# Tuning a minibinder against an Arthrobacter ATPase

The target is an ATPase from Arthrobacter, possibly a single domain of it: MSGTIDPHVALDRSGPGQPVLLIRQEFSHSPDRLWRALTDDDELSAWFPCRVKLDLRTGGTIHFLFPGEEPDAGQVLEVLPEKVLAFSWDQEVLRWTVEPAEPGRSTLALANSLQDPAWAARVAAGWHQCIEQLGALLDGQPAGQEPSRPIDELVEKYGRLL

The starting minibinder is: MERKVVKESVSYSKIKEMSLEELKELLRRKVEKIREEHPDADEAVLGVRAPGNVLGGERVVLSLDRDVDYERLAEVFLRIVRRRR

Backbone model:
């Protein structure tokens, strides 16, 4: 088991730009394992909101693939091998950080700039369920596991917290 | 034969950067593509999403054998994006 999925979520309004949704979750897996889950197209596609094709380099392109739609595209803004991947999606930026913890453990951190802070609770709920899928992937379980928490419950939870 | 429903969504952050006319055109192209790719579909269910495919607000159900009022549909989507709950 990758451990309990109970991410720490906060909304940072202190900066001059868009508010930033901050999400952190620890896993019972090494930083190298977590980095592969974040950067291999097939693994990322298994837990991310859509399938992706990622050119893993600063200045590369990421493509977001939804059935029945033309591919959407973002720009890879930052790659620090084994540590940071940042890319744009529409008018938002997703900055992912892999942090070592105790041996055999690591933390995934997300900073998601928000185009509209009124959506913060729904965005957080969505990432919570994606993070549940990531935990299942890391534990070797089949894709498409049922979420442990219903989406309406998560939206309500994060609406109170944020 | 079972009733076939096609589900589609548009990201809230994408809609925020669109004019009404751009959104009407996007929705028109989505419905036309659904009709082309799924000629046996009875309905389309359209929504506004956040990451994790979390839909905001009500879903809109369209009967695919009828004309679509794209101005009204786009106005519904803009209302969903602007809702503060």
């Amino acid at each position: 088991m990758s451990g309990t999925i109970d991410p720490h979520v906060a909304l940072d309004r202190s900066g001059p730009g868009q508010p930033v949704l901050l999400i952190r979750q620890e896993f019972s897996h090494s930083p190298d394992r977590l980095w592969r889950a974040l950067t291999d197209d097939d693994e990322l596609s298994a837990w991310f909101p859509c399938r992706v094709k990622l050119d893993l380099r600063t200045g590369g392109t990421i493509h977001f693939l939804f059935p029945g739609e033309e591919p959407d595209a973002g720009q890879v803004l930052e790659v620090l091998p084994e540590k940071v991947l940042a890319f744009s999606w529409d008018q938002e930026v997703l900055r992912w950080t892999v942090e070592p913890a105790e041996p055999g453990r690591s933390t995934l951190a997300l900073a998601n700039s928000l185009q509209d802070p009124a959506w913060a609770a729904r965005v957080a709920a969505g990432w919570h369920q994606c993070i549940e899928q990531l935990g299942a992937l890391l534990d070797g379980q089949p894709a498409g596991q049922e979420p442990s928490r219903p989406i309406d419950e998560l939206v309500e939870k994060y609406g109170r917290l944020l | 034969m079972e009733r076939k429903v096609v589900k589609e969504s548009v990201s809230y952050s994408k809609i925020k950067e669109m004019s009404l006319e751009e959104l009407k055109e996007l929705l028109r192209r989505k419905v036309e593509k659904i009709r082309e790719e799924h000629p046996d579909a009875d309905e389309a269910v359209l929504g506004v999403r956040a990451p994790g495919n979390v839909l905001g607000g009500e879903r809109v159900v369209l009967s695919l054998d009828r004309d679509v009022d794209y101005e009204r549909l786009a106005e519904v989507f803009l209302r969903i994006v602007r809702r503060r709950r």

All structures and outcomes here are computed rather than measured, so every verdict on binding is a prediction from a modeled interface.

## Step 1: Glu58Asp

Would Glu58Asp make the binder better?

Prediction: Probably not; it looks unchanged. This loop glutamate has no lasting contact with the target, whereas the shorter aspartate forms a salt bridge with target Arg122. The pairing brings no clear gain, and the starting design remains the incumbent.

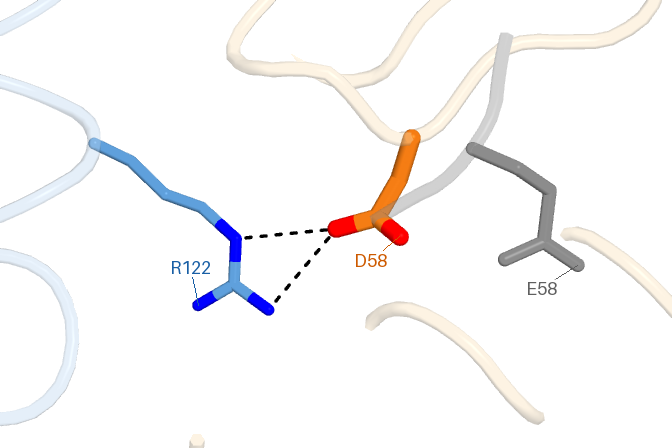
Glu58Asp beside target Arg122, with the old binder overlaid on the new pose, the old side chain gray, the new one orange and target residues blue. Here and below, any dashes link polar atoms that lie close in one sampled model; the discussion ignores those that don't recur across predictions.

## Step 2: Gly56Tyr

Is the Gly56Tyr variant a stronger binder?

Prediction: No, it's a weaker binder. The loop glycine only grazes target Arg122, and with tyrosine the binder has no reliable modeled placement. The loop may need glycine's flexibility or small size. The change is dropped.

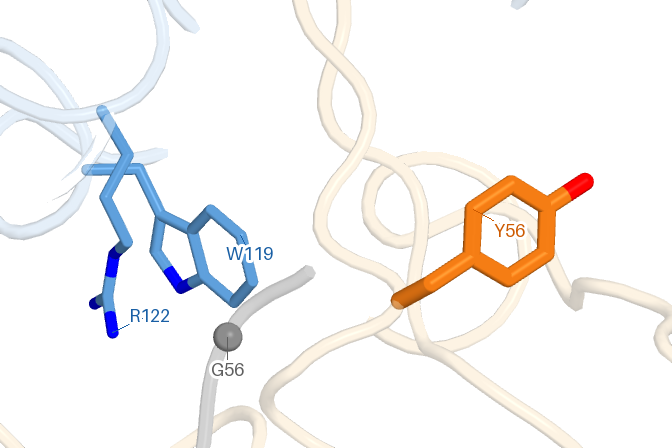
Gly56Tyr overlaid on the earlier pose, near target Trp119 and Arg122.

## Step 3: Arg49Lys

Is Arg49Lys an upgrade over the incumbent for binding?

Prediction: No, it's a downgrade. From the binder's second strand, Arg49 rests against target Phe66 and forms a salt bridge with target Glu69. Lysine keeps the charge yet leaves the pose uncertain, suggesting that arginine's reach or flat guanidinium group matters. Arginine stays.

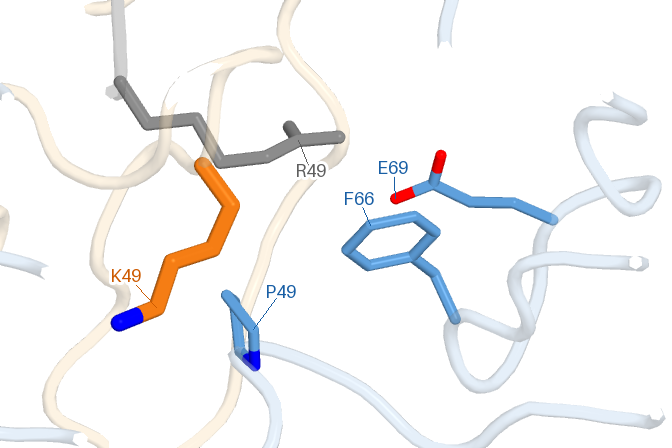
Arg49Lys with target Pro49, Phe66 and Glu69.

## Step 4: Lys33Thr

After Lys33Thr, does the binder bind the target more or less avidly?

Prediction: Apparently neither; binding looks unchanged. Lysine, in the second helix, touches target Gly68, and threonine touches both it and Pro67. Binder Tyr12 and Lys14 gain polar contacts with target Asp116 and Asp72, respectively, to no clear benefit. The incumbent stands.

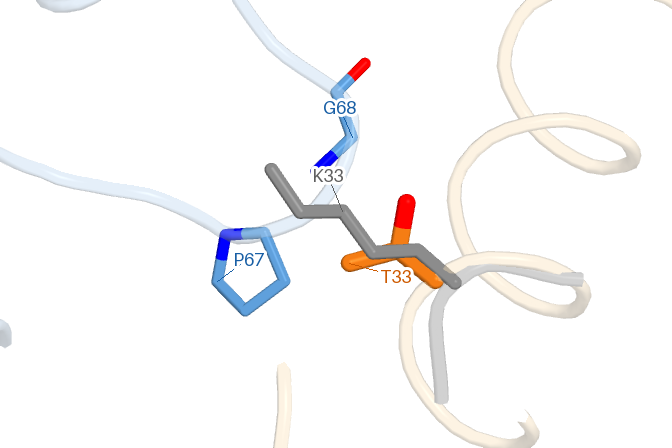
Lys33Thr near target Pro67 and Gly68, with the old binder overlaid on the new pose.

## Step 5: Arg49Asp

Would Arg49Asp make the binder better?

Prediction: Probably not; it looks far worse. A short acid replaces the strand arginine that meets target Phe66 and Glu69, and no dependable pose emerges. Aspartate plausibly offers little packing and is repelled by the glutamate. It is discarded.

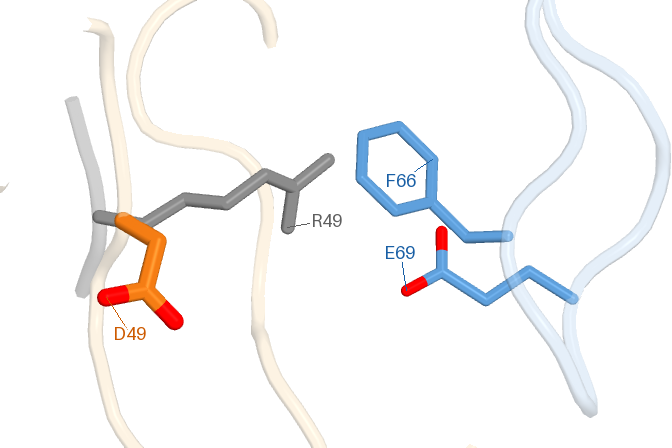
Arg49Asp overlaid on the earlier pose, with target Phe66 and Glu69.

## Step 6: Glu17His

Is the Glu17His variant a stronger binder?

Prediction: No, it binds about as well. The loop glutamate lies against target Gln91 and hydrogen-bonds to it, while histidine makes no consistent contact. Binder Tyr12 gains a hydrogen bond to target Asp116, so the lost bond may be either dispensable or offset. Glutamate stays.

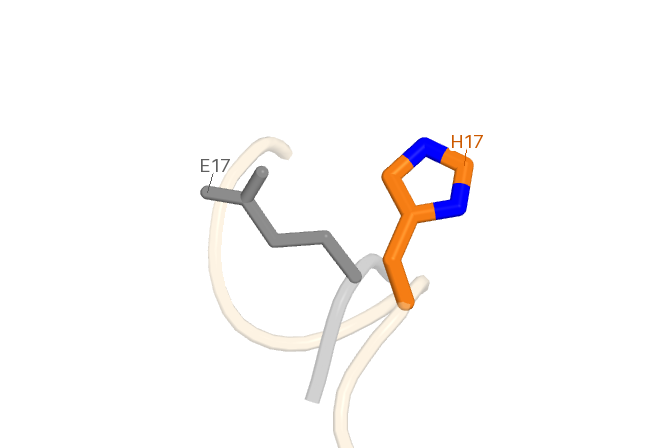
Glu17His, with the old binder overlaid on the new pose and no target residue near enough to draw.

## Step 7: Glu8Arg

Is Glu8Arg an upgrade over the incumbent for binding?

Prediction: Yes, it's a large upgrade. Glutamate, on the first strand, merely brushes target Gly68 and Glu69. Arginine packs against them and hydrogen-bonds to the backbone of target Pro67. Trading an acid for a long hydrogen-bond donor probably suits this acidic loop.

Elsewhere, binder Pro51 meets target Leu94, and binder Arg49 loses its salt bridge with target Glu69. This variant becomes the incumbent.

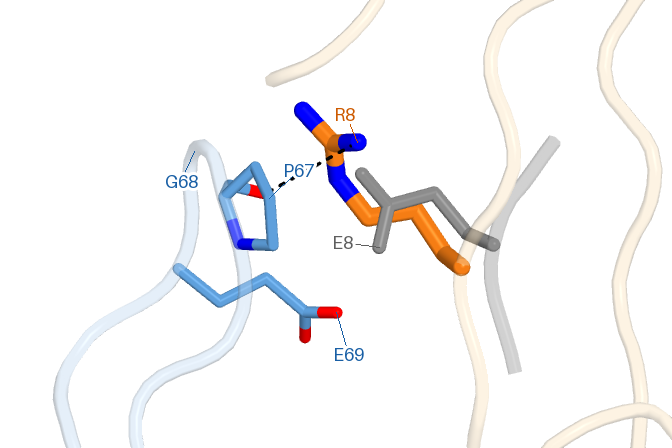
Glu8Arg with target Pro67, Gly68 and Glu69.

## Step 8: Arg49Met

After Arg49Met, does the binder bind the target more or less avidly?

Prediction: Much less avidly, it seems. In the incumbent, the strand arginine lies on target Phe66 and pairs with target Asp72. Methionine preserves the packing but cannot form the salt bridge, and binder Pro51 loses touch with target Leu94. A greasy chain alone appears insufficient, so arginine stays.

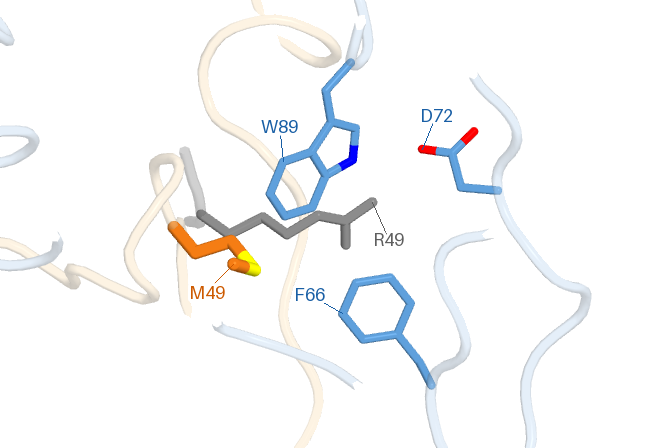
Arg49Met with target Phe66, Asp72 and Trp89.

## Step 9: Asn53Tyr

Would Asn53Tyr make the binder better?

Prediction: Probably, yes. The loop asparagine touches target Arg122 and Gly126 and hydrogen-bonds to the Arg122 backbone. Tyrosine gives up that bond and spreads across target Trp119, Arg122, Ile151 and Val155, a largely nonpolar patch that likely rewards a broad ring.

Binder Glu58 gains a salt bridge with target Arg122, while binder Ile80 and Val81 lose backbone hydrogen bonds to the target. The new incumbent carries Arg8 and Tyr53.

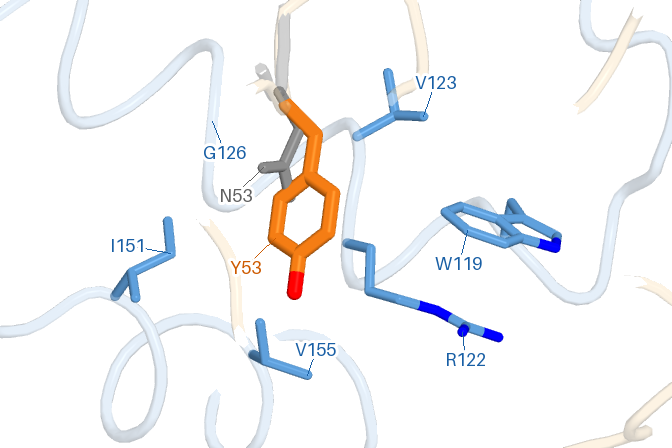
Asn53Tyr among target Trp119, Arg122, Val123, Gly126, Ile151 and Val155.

## Step 10: Val54Phe/Ile80Val

Is the Val54Phe/Ile80Val variant a stronger binder?

Prediction: No, it's a weaker binder. The loop valine at 54 contacts target Phe66, and phenylalanine also reaches target Pro49 and Trp89. In the third helix, shortening Ile80 leaves it only skimming target Trp119, which it previously packed against. Crowding at 54 or looser packing at 80 could be responsible. Neither change is kept.

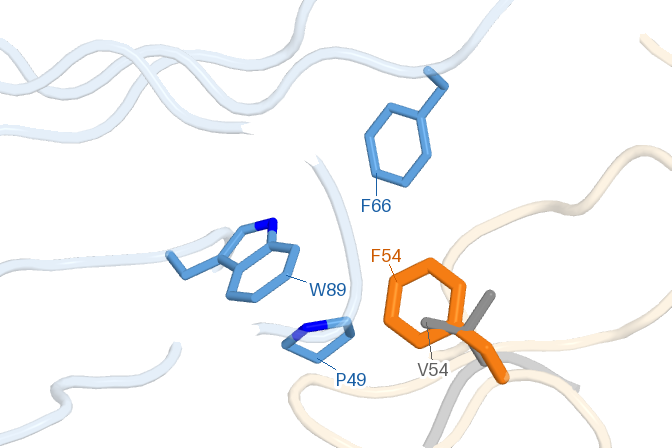
Val54Phe with target Pro49, Phe66 and Trp89.

## Step 11: Val54Glu

Is Val54Glu an upgrade over the incumbent for binding?

Prediction: No, it's a downgrade. Glutamate loses the loop valine's contact with target Phe66 and scarcely reaches target Pro49. Contacts along the binder's first helix also shuffle. A charge probably fits poorly on this hydrophobic surface, and valine stays.

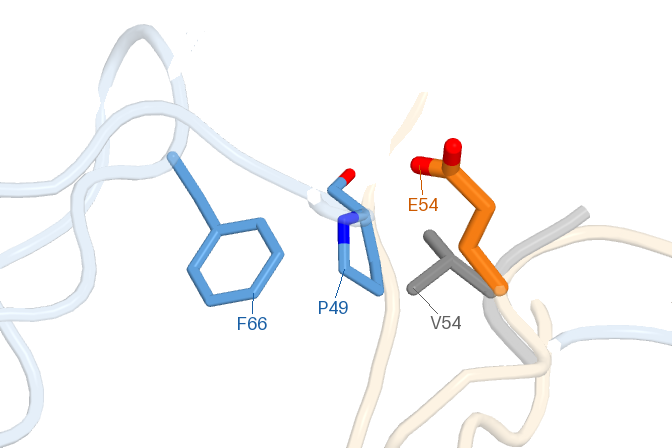
Val54Glu with target Pro49 and Phe66.

## Step 12: Ala50Leu/Glu58Asp

After Ala50Leu/Glu58Asp, does the binder bind the target more or less avidly?

Prediction: More avidly, it seems. Both changes lie in loop positions. Leucine, like alanine, rests on target Trp119 but offers more nonpolar surface. Aspartate keeps glutamate's salt bridge with target Arg122 and also touches Trp119. Hydrogen bonds from the binder's first helix rearrange as well.

Fuller coverage of the tryptophan may explain the gain. Glu58Asp alone was neutral, but in an earlier design, so neither change can take sole credit. Both join the incumbent.

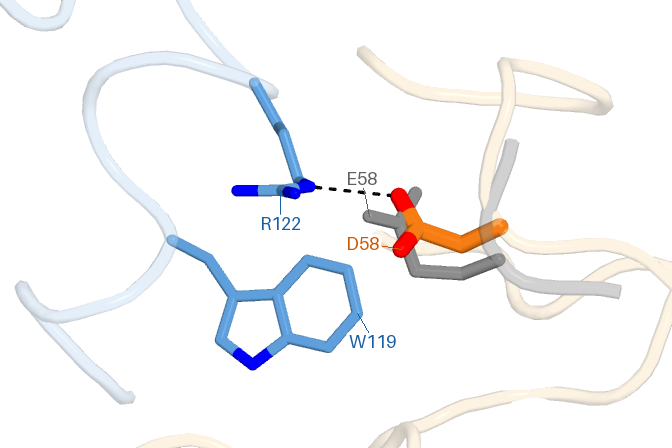
Glu58Asp with target Trp119 and Arg122.

## Step 13: Tyr12Val/Arg84Leu

Would Tyr12Val/Arg84Leu make the binder better?

Prediction: Probably not; it looks unchanged. Tyr12, in the first helix, packs against target Gln115, Asp116 and Trp119 and hydrogen-bonds to Asp116. Valine retains only the Trp119 contact. In the binder's tail, leucine at 84 meets target Trp119 and Arg122, whereas arginine met Ala118. Losses and gains may cancel, and the incumbent stands.

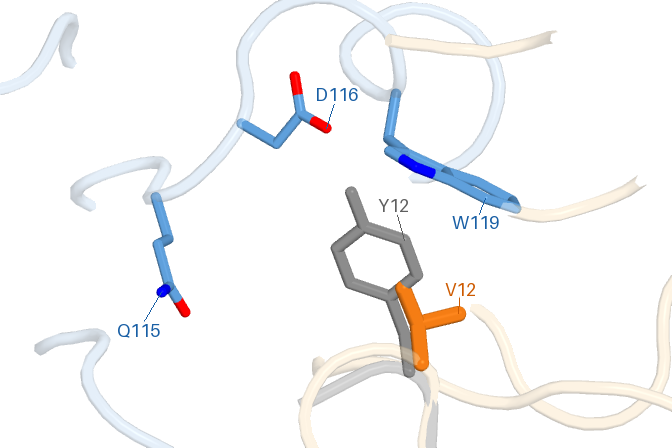
Tyr12Val with target Gln115, Asp116 and Trp119.

## Step 14: Lys33Pro

Is the Lys33Pro variant a stronger binder?

Prediction: No, it binds about as well. Lysine now packs against target Gly68 and hydrogen-bonds to its backbone, while proline makes no lasting contact. Binder Arg8 gains a contact with Gly68, and binder Arg49 loses its pairing with target Asp72. Although proline often disrupts helices, this position seems tolerant, as it was of threonine. Lysine stays.

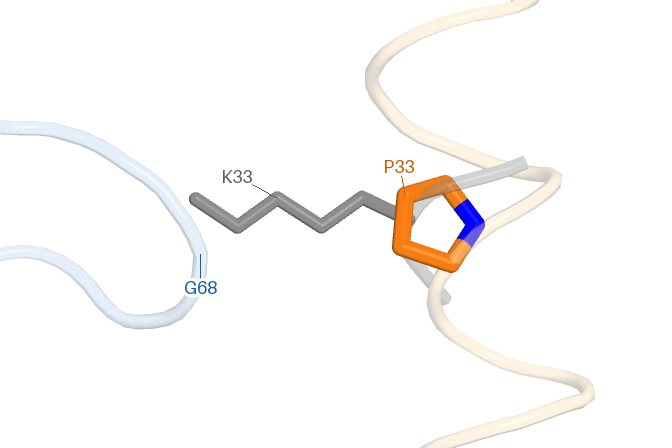
Lys33Pro near target Gly68.

## Step 15: Tyr12Trp/Asp58Val

Is Tyr12Trp/Asp58Val an upgrade over the incumbent for binding?

Prediction: No, it's a steep downgrade. In the first helix, tryptophan keeps tyrosine's packing but loses the hydrogen bond to target Asp116. In the loop, valine still touches target Trp119 and Arg122 but forfeits the salt bridge. Binder Lys16 also loses its hydrogen bonds to target Gln91 and Gln115.

Lost polar pairings or the bulkier ring may be to blame, but the changes' effects cannot be separated. Both are dropped.

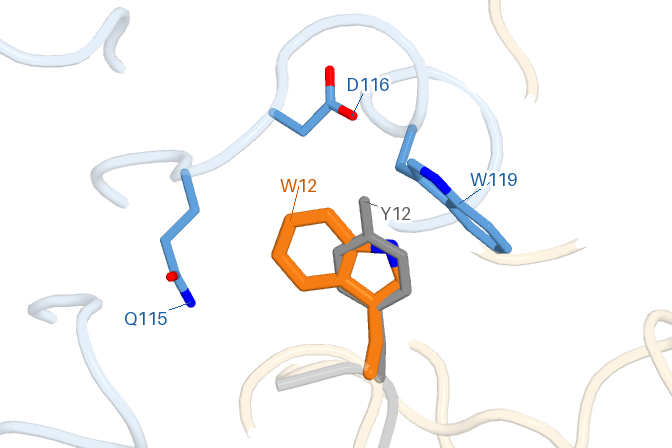
Tyr12Trp with target Gln115, Asp116 and Trp119.

## Step 16: Arg49Glu

After Arg49Glu, does the binder bind the target more or less avidly?

Prediction: Less avidly, it seems. The strand arginine now pairs with target Glu69 and Asp72. Glutamate keeps the contact with target Phe66 but loses those salt bridges. Charge is probably only part of the explanation, since lysine also fares worse and neutral methionine far worse in earlier designs. Arginine stays.

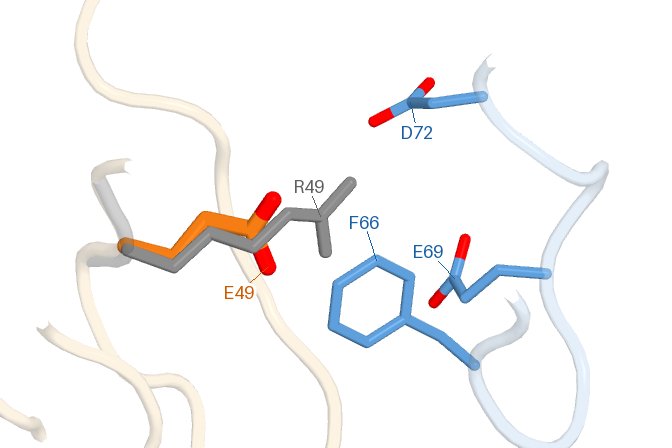
Arg49Glu with target Phe66, Glu69 and Asp72.

## Step 17: Arg8Ala/Ser13Asn

Would Arg8Ala/Ser13Asn make the binder better?

Prediction: Probably not; it looks far worse. On the first strand, alanine loses arginine's packing and backbone hydrogen bond with target Pro67. In the first helix, serine hydrogen-bonds to target Asp90 and Gln115, whereas asparagine bonds to target Glu92 and the Asp90 backbone. Step 7 makes the missing arginine a likely cause, though asparagine may contribute. Neither change is kept.

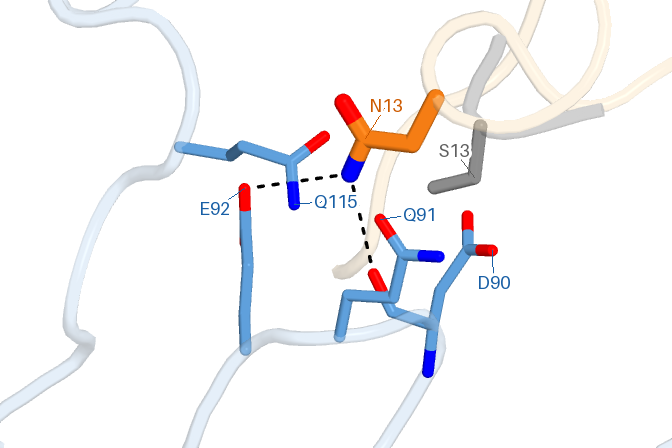
Ser13Asn with target Asp90, Gln91, Glu92 and Gln115.

## The resulting design

The best design overall comes from step 12 and carries Glu8Arg/Ala50Leu/Asn53Tyr/Glu58Asp. It is predicted to bind far better than the start, with a confidently modeled interface.

Its sequence is: MERKVVKRSVSYSKIKEMSLEELKELLRRKVEKIREEHPDADEAVLGVRLPGYVLGGDRVVLSLDRDVDYERLAEVFLRIVRRRR

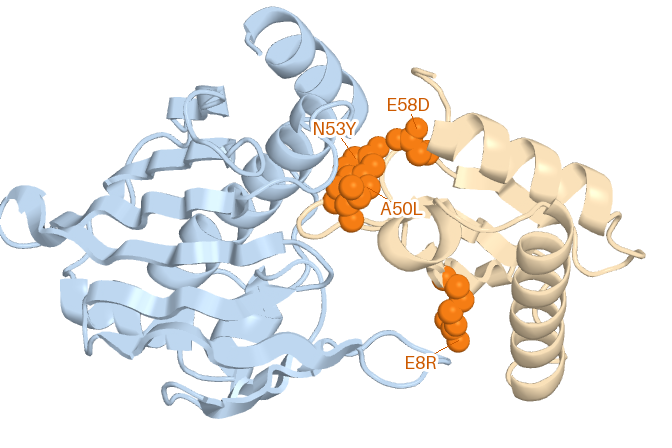
The final complex, with the target pale blue, the binder pale orange and side chains that differ from the start as orange spheres.

## What this target wants from a binder

Along the target's acidic stretch from Phe66 to Asp72, the predictions favor arginine at binder positions 8 and 49. Arg8 reaches the backbone of target Pro67, and Arg49 combines aromatic packing with salt bridges.

Around target Trp119 and Arg122, they favor a broad ring, tyrosine, at binder position 53. They also favor leucine at 50 together with aspartate at 58. Valine at 54 seems to suit target Phe66. Binder Tyr12, Ser13 and Lys16 supply hydrogen bonds to the target's polar surface around Asp90 and Gln115, though none is tested alone. Binder positions 17 and 33 appear tolerant.

The predictions argue against replacing binder Arg49, even with lysine, and against a bulky residue at 56 or an acid at 8 or 54. They also disfavor Val54Phe/Ile80Val, Tyr12Trp/Asp58Val and Arg8Ala/Ser13Asn as pairs.